# Editing an antibody Fv against a Myxococcota XRE family protein

The target is a putative transcriptional regulator of the XRE family, from Myxococcota.

Target sequence: MPSYPLVVGAIMTAIPETIDARASTATAVARMSELDIRHLPVMAGDELVGILSQRDLERARAFLDSAPGVVGPNVGDLCTRTLLTVELDAPLDAVATQMADHKLGSALVLDEGELVGIVTNVDMYRCLADLVVQLQASQS

Starting Fv, numbered sequentially along each chain: VH: QVQLQESGPGLVKPSETLSLTCAVSGHPLKPYYRYGWIRQPPGRGLEWIGSILGPRITYTNPSLKSRATISVDTSKNQFSLKLNSVTAADTAVYYCARDRASLRYFQYWGQGTLVTVSS VL: DIQLTQSPSFLSASVGDRVTIICRASQGIDFRLAWYQQKPGKAPKLLIYAADTLASGVPSRFSGSGSGTEFTLTISSLQPEDFATYYCQQSYLNTYTFGQGTKVEIK

Predicted structure:
Amino acid sequence: MPSYPLVVGAIMTAIPETIDARASTATAVARMSELDIRHLPVMAGDELVGILSQRDLERARAFLDSAPGVVGPNVGDLCTRTLLTVELDAPLDAVATQMADHKLGSALVLDEGELVGIVTNVDMYRCLADLVVQLQASQS
Amino acid sequence: QVQLQESGPGLVKPSETLSLTCAVSGHPLKPYYRYGWIRQPPGRGLEWIGSILGPRITYTNPSLKSRATISVDTSKNQFSLKLNSVTAADTAVYYCARDRASLRYFQYWGQGTLVTVSS
Amino acid sequence: DIQLTQSPSFLSASVGDRVTIICRASQGIDFRLAWYQQKPGKAPKLLIYAADTLASGVPSRFSGSGSGTEFTLTISSLQPEDFATYYCQQSYLNTYTFGQGTKVEIK
Repeated sequence: MPSYPLVVGAIMTAIPETIDARASTATAVARMSELDIRHLPVMAGDELVGILSQRDLERARAFLDSAPGVVGPNVGDLCTRTLLTVELDAPLDAVATQMADHKLGSALVLDEGELVGIVTNVDMYRCLADLVVQLQASQS
Repeated sequence: QVQLQESGPGLVKPSETLSLTCAVSGHPLKPYYRYGWIRQPPGRGLEWIGSILGPRITYTNPSLKSRATISVDTSKNQFSLKLNSVTAADTAVYYCARDRASLRYFQYWGQGTLVTVSS
Repeated sequence: DIQLTQSPSFLSASVGDRVTIICRASQGIDFRLAWYQQKPGKAPKLLIYAADTLASGVPSRFSGSGSGTEFTLTISSLQPEDFATYYCQQSYLNTYTFGQGTKVEIK
């Protein structure tokens, strides 16, 4: 059986939807709902500044509901700025290890400095399931 | 450096299919960029026709959705437009273009090719 | 479908003038707006993206502003090479639209 390199680019979600750091949380909620996604990389111009999750928005909404009249944060204020960024050809096992060691739900994938994809825990789980099936079949 | 070049017949008869190809050089086609077609009738503005993301995902201007098909051939480093049932209203300069990945703005454009729909 | 309307459609100006072009969207598009310059016989050239970010190699006399439904392109001191047609373009979701264009002519 030919050996194919297992790199993050092979399993990532390509061309992720992004959101501007200046956007409101209402805009972010609308974008996630309209696109049926739970993560948005946060951009300031062409600079990747963070990642926003649906969970981040839910926590922010709960706080703002309990404190009427407070001006809420924008996406840039709310996003997680501790990022794992990896190159398109990064080995999948190395990326999975980094995600596990740093307790990160996603990694952002770059190609020549451009954001080209995202890989999530769910992507890793699907990949693992597929590999286990393939290994079991090859042992039959 | 990325370069794009349109090719195809400059004259197409009404009711026939307009068919154009964009050759991409200086960089391989990558499944995570959007490759698009934009047209401009003489003396008029720009109209986005559609874009393709990888070999299977297309986005098309709703006004042209029933007539326009965009495809990619990675082995030839090309992407293509087919526009069915053309009329004189489809006479335009046709541009191919590539956006910057996550930024979705067309940074790279071909030179454009005039397609005339006439008997 | 998101419609973009530019104003004015035509603008007559002299070298050195401050020029302002407005693009209005039929619904909120956040910061998902780009501006292009097109000279006769040439392909469009990207000037500004993300409403206010200058594309590489574009002179600093060009600037953009706005969000939501109203956006502005400003040329602070018009130069002879700036006589062209300008288009806005939205990319809010997965379908793109262009404004009808603004032709900037020499007075």

Nothing here has been assayed: every structure and every effect on binding is a model's prediction.

## VL CDR2 and the target's Gly45 loop

The first candidate has threonine in place of VH Arg104, asparagine in place of VL Tyr49 and proline in place of VL Thr53. It is a weaker predicted hit than the starting design. Arg104, in CDR3, forms a salt bridge with target Glu17, which threonine cannot replace. Framework residue Tyr49 rests against target Gly45 and Asp46 and hydrogen-bonds to the latter, while the shorter asparagine only grazes them. Proline keeps the Gly45 contact, but the pose shifts, and no single edit can be blamed.

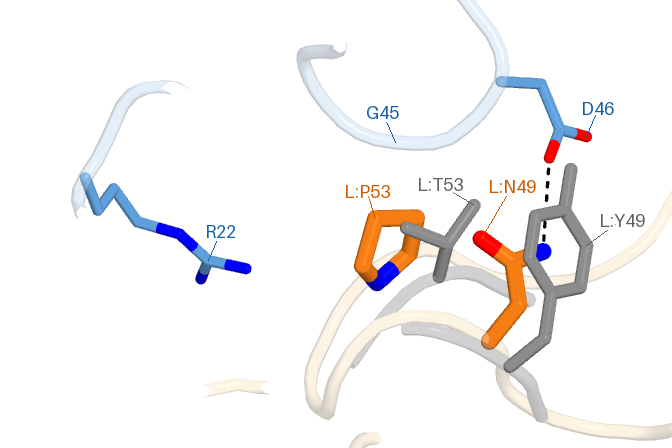
Asparagine in place of VL Tyr49 and proline in place of VL Thr53 near target Arg22, Gly45 and Asp46, with old side chains gray, new ones orange and target residues blue. Here and below, any dashes link polar atoms that lie close in one sampled model; the description keeps to bonds found in a majority of the models.

The next candidate has alanine in place of VH Leu53 and tyrosine in place of VL Thr53. Benchmarked against the starting design, it ranks higher for predicted binding and becomes the running best. The VH position, in CDR2, only brushes target Ile15 with either residue. VL Tyr53 extends threonine's Gly45 contact to target Ala44 and hydrogen-bonds to the Gly45 backbone. Such small residues leave the backbone accessible to a flat ring with a polar tip, which plausibly explains the gain.

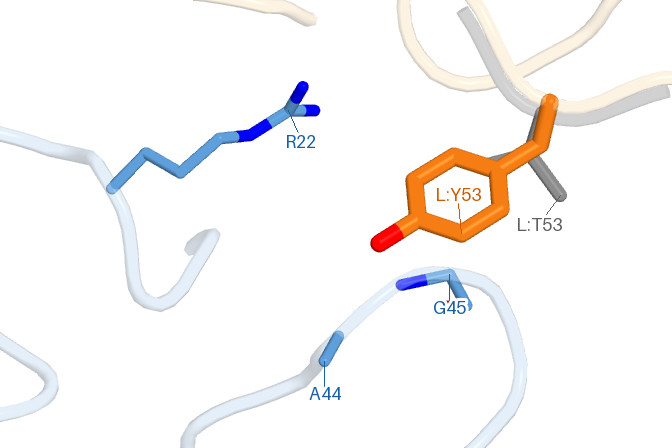
Tyrosine in place of VL Thr53, with target Arg22, Ala44 and Gly45.

## The VH loops and the surface around target Ile15 and Glu17

If you put histidine in place of VH Tyr32, threonine in place of VL Tyr53 and phenylalanine in place of VL Tyr92, predicted binding goes down sharply. Tyr32, in CDR1, lies against target Met12, Leu88 and Val116; the smaller, more polar histidine loses Met12. Threonine gives up the Ala44 contact and the Gly45 hydrogen bond, and Phe92 no longer lies against target Arg31, though its backbone hydrogen bond remains. The combined loss of aromatic contact is a likely cause.

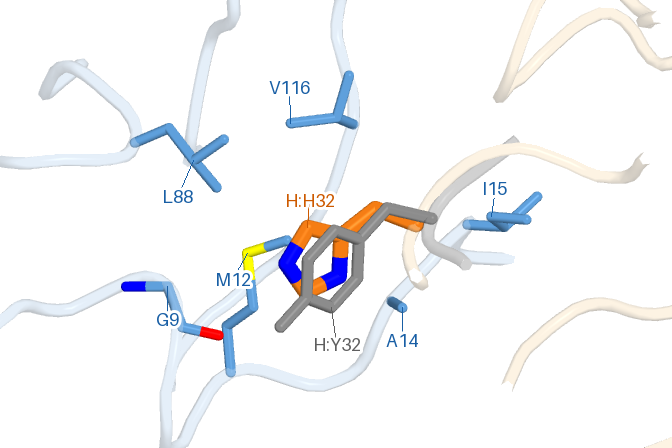
Histidine in place of VH Tyr32, with target Met12, Ile15, Leu88 and Val116.

With tyrosine in place of VH Arg104 and aspartate in place of VL Phe31, modelled binding is greatly reduced. Tyrosine hydrogen-bonds to target Glu17 and the Thr18 backbone, but lacks arginine's charge. Phe31, in CDR1, covers target Asp20 and Arg22, whereas aspartate loses that packing and brings a negative charge close to Asp20. Repulsion probably compounds the missing salt bridge.

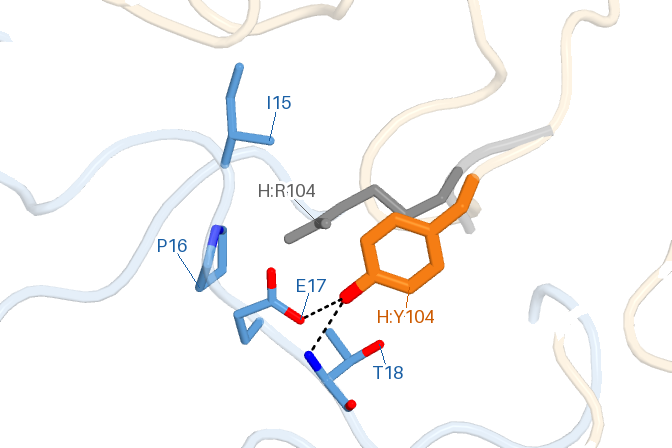
Tyrosine in place of VH Arg104, with target Ile15, Pro16, Glu17 and Thr18.

If histidine is engineered in place of VH Arg104 and asparagine in place of VL Tyr53, the target is expected to find the Fv a looser partner. Histidine, short and mostly uncharged, makes no salt bridge with target Glu17, and asparagine loses the ring's hold on target Ala44 and Gly45. Every candidate that replaces Arg104 has ranked lower, which suggests its charge and reach matter, although each carries other edits.

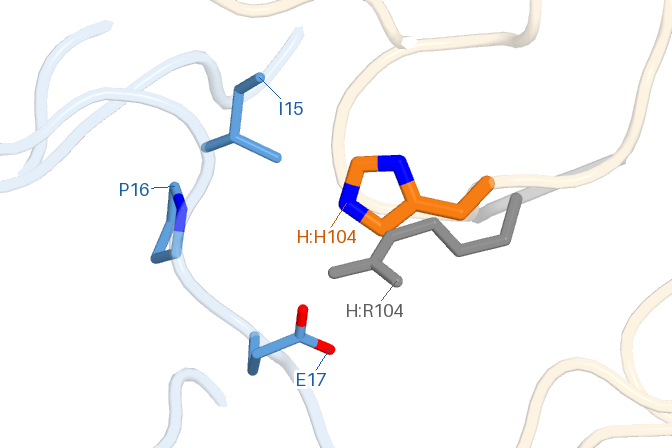
Histidine in place of VH Arg104, with target Ile15, Pro16 and Glu17.

Arginine in place of VH Lys30, together with glycine in place of VH Arg34, appears beneficial to predicted binding, and both enter the running best. Arg30 preserves lysine's salt bridge with target Asp111. Glycine surrenders a contact with target Ile15 and a salt bridge with Glu17. Meanwhile VH Tyr32 gains contact with Ile15, and VL Asp30 pairs with target Arg31. Removing a long side chain may let the interface settle, but the edited positions' own contacts do not explain the gain.

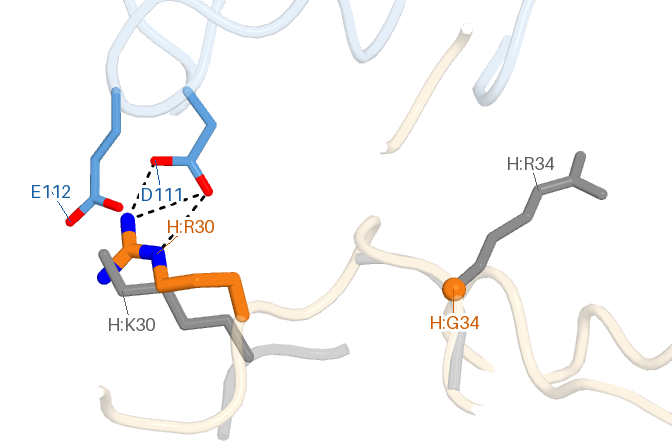
Arginine in place of VH Lys30 and glycine in place of VH Arg34, with target Asp111 and Glu112 and the old binder laid onto the new pose.

The candidate with glycine in place of VH Arg30, tryptophan in place of VH Tyr105 and isoleucine in place of VL Ala50 is a weaker predicted hit than the running best. Glycine abandons the salt bridge with target Asp111. Neither residue at VH 105 engages the target, and isoleucine keeps the backbone hydrogen bond to target Arg22 while adding contact with Asp20 and Gly45. The lost charge pair is the most visible cost, and VH Tyr32 also slips off target Ile15.

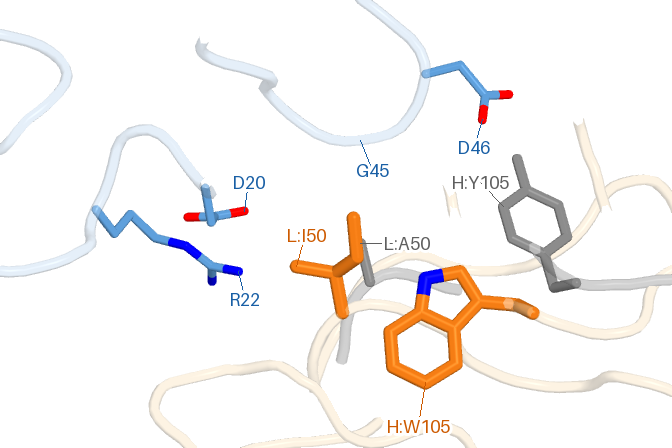
Isoleucine in place of VL Ala50 and tryptophan in place of VH Tyr105, with target Asp20, Arg22, Gly45 and Asp46.

## Target Asp20 and Arg22, and the CDR1 loops

Next come leucine in place of VH Phe106 and histidine in place of VL Phe31. Benchmarked against the running best, this variant ranks lower for computed binding. Histidine covers target Asp20 and Arg22 as phenylalanine does, and VH 106 makes no lasting contact either way. Direct contacts at these positions leave the drop unexplained, though VH Tyr32 again loses target Ile15.

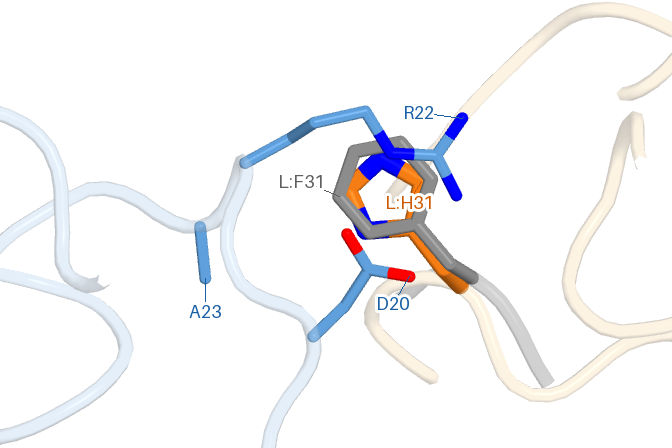
Histidine in place of VL Phe31, with target Asp20, Arg22 and Ala23.

If you put arginine in place of VH Tyr33, again with histidine in place of VL Phe31, predicted binding stays about level. Tyr33 simply leans on target Glu114, whereas arginine forms salt bridges with Asp111 and Glu114 and hydrogen-bonds to the Asp111 backbone. Histidine keeps the ring's contacts. The new charge pairs bring no net gain here, perhaps because the charged groups must shed water to meet.

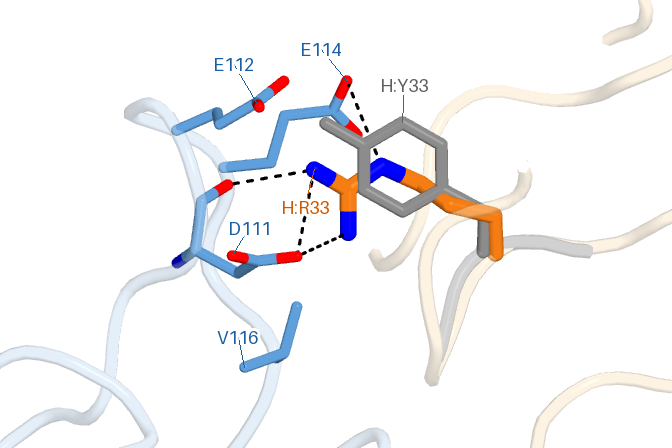
Arginine in place of VH Tyr33, with target Asp111, Glu112, Glu114 and Val116.

With phenylalanine in place of VH Tyr32 and histidine in place of VL Phe31, modelled binding is essentially unaltered. Phe32 retains tyrosine's contacts with target Met12, Ala14, Ile15, Leu88 and Val116, so this hydrophobic patch seems to need the ring more than the hydroxyl. His31 again covers target Asp20 and Arg22. Its apparent neutrality points to VH Leu106 as the earlier liability, possibly through packing within the Fv.

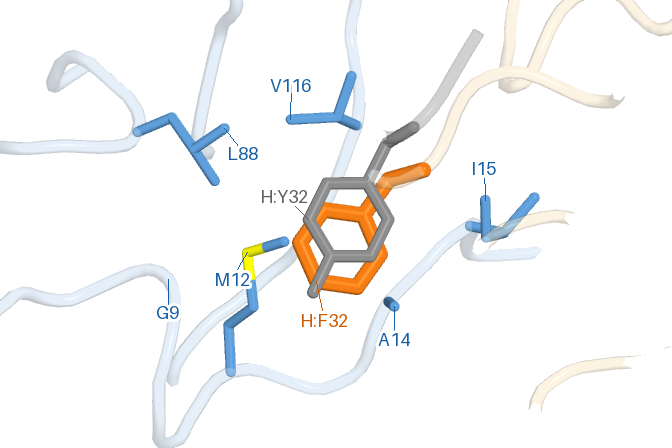
Phenylalanine in place of VH Tyr32, with target Met12, Ala14, Ile15, Leu88 and Val116.

If arginine is engineered in place of VL Phe31 and glutamine in place of VL Tyr92, the target is predicted to find a looser partner. The new arginine loses target Asp20 and sits beside the like charge of Arg22. Glutamine drops tyrosine's contact with target Arg31 and its hydrogen bond to Glu34. With opposite charges side by side, Asp20 and Arg22 may object to either charge at VL 31.

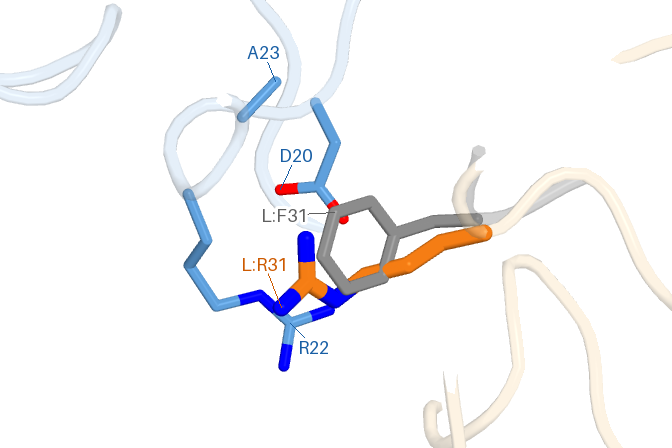
Arginine in place of VL Phe31, with target Asp20, Arg22 and Ala23.

Tryptophan in place of VH His27, with asparagine in place of VL Ala50, appears inconsequential for predicted binding. Tryptophan loses the hydrogen bond to target Glu112. Asparagine retains the backbone bond to target Arg22 and adds one to the Gly45 backbone, so gains and losses may cancel. VH Arg104 also loses its salt bridge with target Glu17, a caution against treating that pair as indispensable.

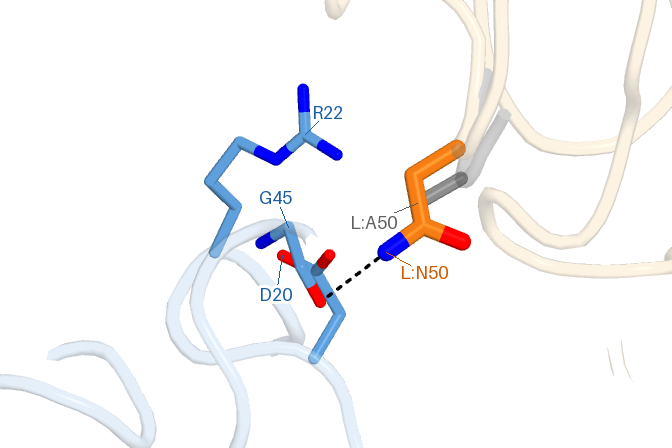
Asparagine in place of VL Ala50, with target Asp20, Arg22 and Gly45.

The candidate with valine in place of VH Ala101 and alanine in place of VL Phe31 is a weaker predicted hit than the running best. Valine gains contact with target Ile15, but neighboring VH Ser102 leaves target Leu115. The VL alanine touches target Asp20 and no longer reaches Arg22. This fits a preference for a neutral ring at VL 31, although valine may share the blame.

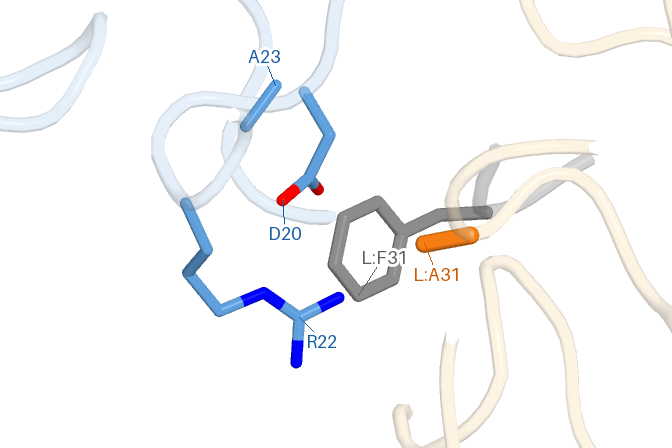
Alanine in place of VL Phe31, with target Asp20, Arg22 and Ala23.

## The target's Asp111 to Glu114 stretch and the CDR3 loops

Now take arginine in place of VH Tyr33, serine in place of VH Leu103 and aspartate in place of VL Tyr92. Benchmarked against the running best, this variant ranks higher for predicted binding, and all three edits are carried forward. Arg33 again bridges target Asp111 and Glu114. Serine withdraws a hydrophobic side chain from target Asp46. Asp92 trades tyrosine's contacts for a salt bridge with target Arg31, despite lying near Glu17, while VL Asp30 loses its own bridge to that arginine. Since Arg33 brought no gain earlier, the other edits or the combination probably matter.

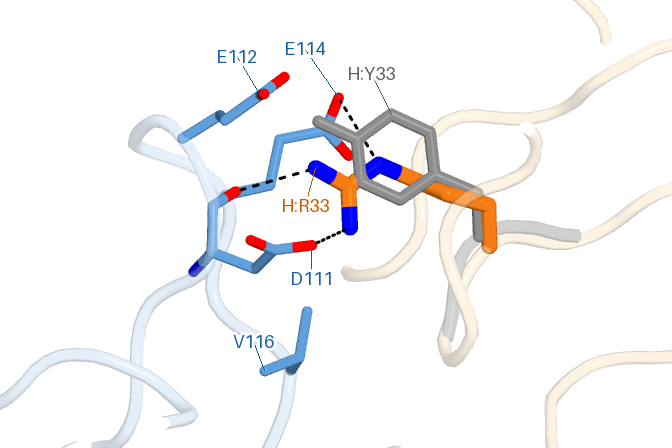
Arginine in place of VH Tyr33, with target Asp111, Glu112, Glu114 and Val116.

If you put glutamine in place of VH Arg33, asparagine in place of VL Asp30 and tryptophan in place of VL Leu93, computed binding stays roughly put. Glutamine forfeits the salt bridges with target Asp111 and Glu114, and VL 30 remains peripheral. Tryptophan lies against Arg31, Glu34 and Leu35 on a target helix that leucine only skims. That packing may offset the loss, or Arg33 may contribute less than its contacts suggest.

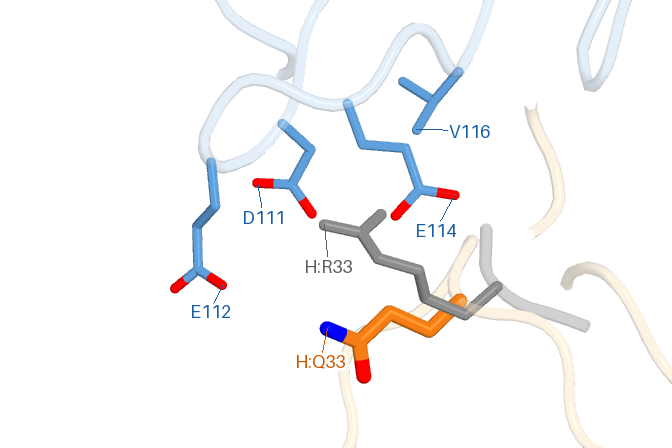
Glutamine in place of VH Arg33, with target Asp111, Glu112, Glu114 and Val116.

With histidine in place of VL Phe31 and isoleucine in place of VL Thr95, predicted binding is practically unaltered. Histidine once more preserves the contacts with target Asp20 and Arg22, and VL 95 stays clear of the target with either side chain.

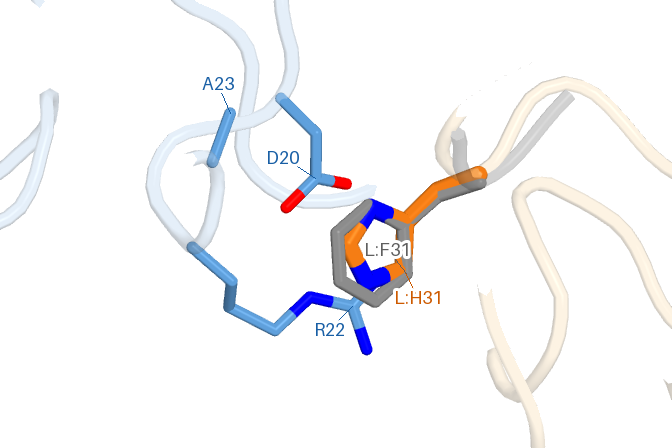
Histidine in place of VL Phe31, with target Asp20, Arg22 and Ala23.

If tyrosine is engineered in place of VH Ala53 and asparagine in place of VH Arg98, the target is expected to find a largely unchanged partner. Tyrosine settles against target Ile15, which alanine hardly reaches, while asparagine loses the salt bridge with target Glu114. The two effects may balance.

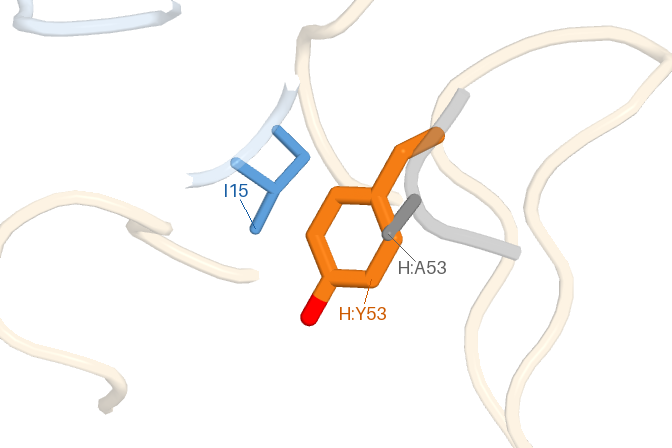
Tyrosine in place of VH Ala53, with target Ile15.

## The whole interface

The best design overall carries Arg30, Arg33, Gly34, Ala53 and Ser103 in VH, and Tyr53 and Asp92 in VL. It ranks far above the start for predicted binding, with a confidently modelled interface.

Final sequence: VH: QVQLQESGPGLVKPSETLSLTCAVSGHPLRPYRGYGWIRQPPGRGLEWIGSIAGPRITYTNPSLKSRATISVDTSKNQFSLKLNSVTAADTAVYYCARDRASSRYFQYWGQGTLVTVSS VL: DIQLTQSPSFLSASVGDRVTIICRASQGIDFRLAWYQQKPGKAPKLLIYAADYLASGVPSRFSGSGSGTEFTLTISSLQPEDFATYYCQQSDLNTYTFGQGTKVEIK

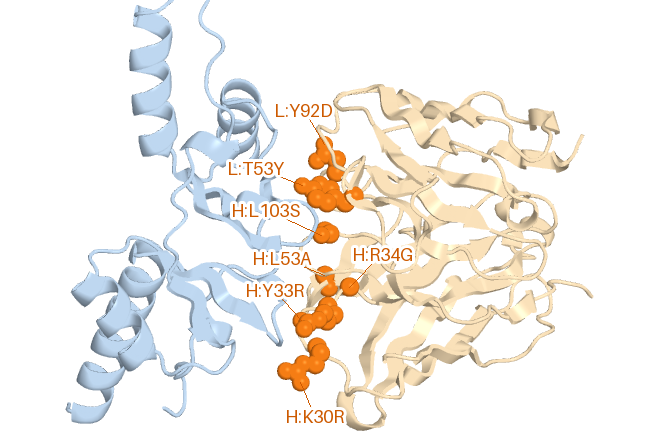
The final complex, with the target pale blue, the binder pale orange and side chains that differ from the start as orange spheres.

Because the edits come in groups, preferences at single positions are inferences. The predictions favor rings at three sites: tyrosine or phenylalanine at VH 32 on the hydrophobic patch around target Met12, Ile15, Leu88 and Val116; phenylalanine or histidine at VL 31 over target Asp20 and Arg22; and tyrosines at VL 49 and 53 along target Ala44 to Asp46.

They also favor a positive side chain at VH 30 facing target Asp111, and arginine at VH 104 facing Glu17. Aspartate at VL 92 suits target Arg31, while the arginines at VH 33 and 98 complement the acidic stretch but look replaceable. The changes to avoid, on these predictions, are a charge or a tiny side chain at VL 31, shrinking the other contacting rings, removing the charge at VH 30 or 104, and probably replacing VH Phe106, even though it makes no lasting contact with the target.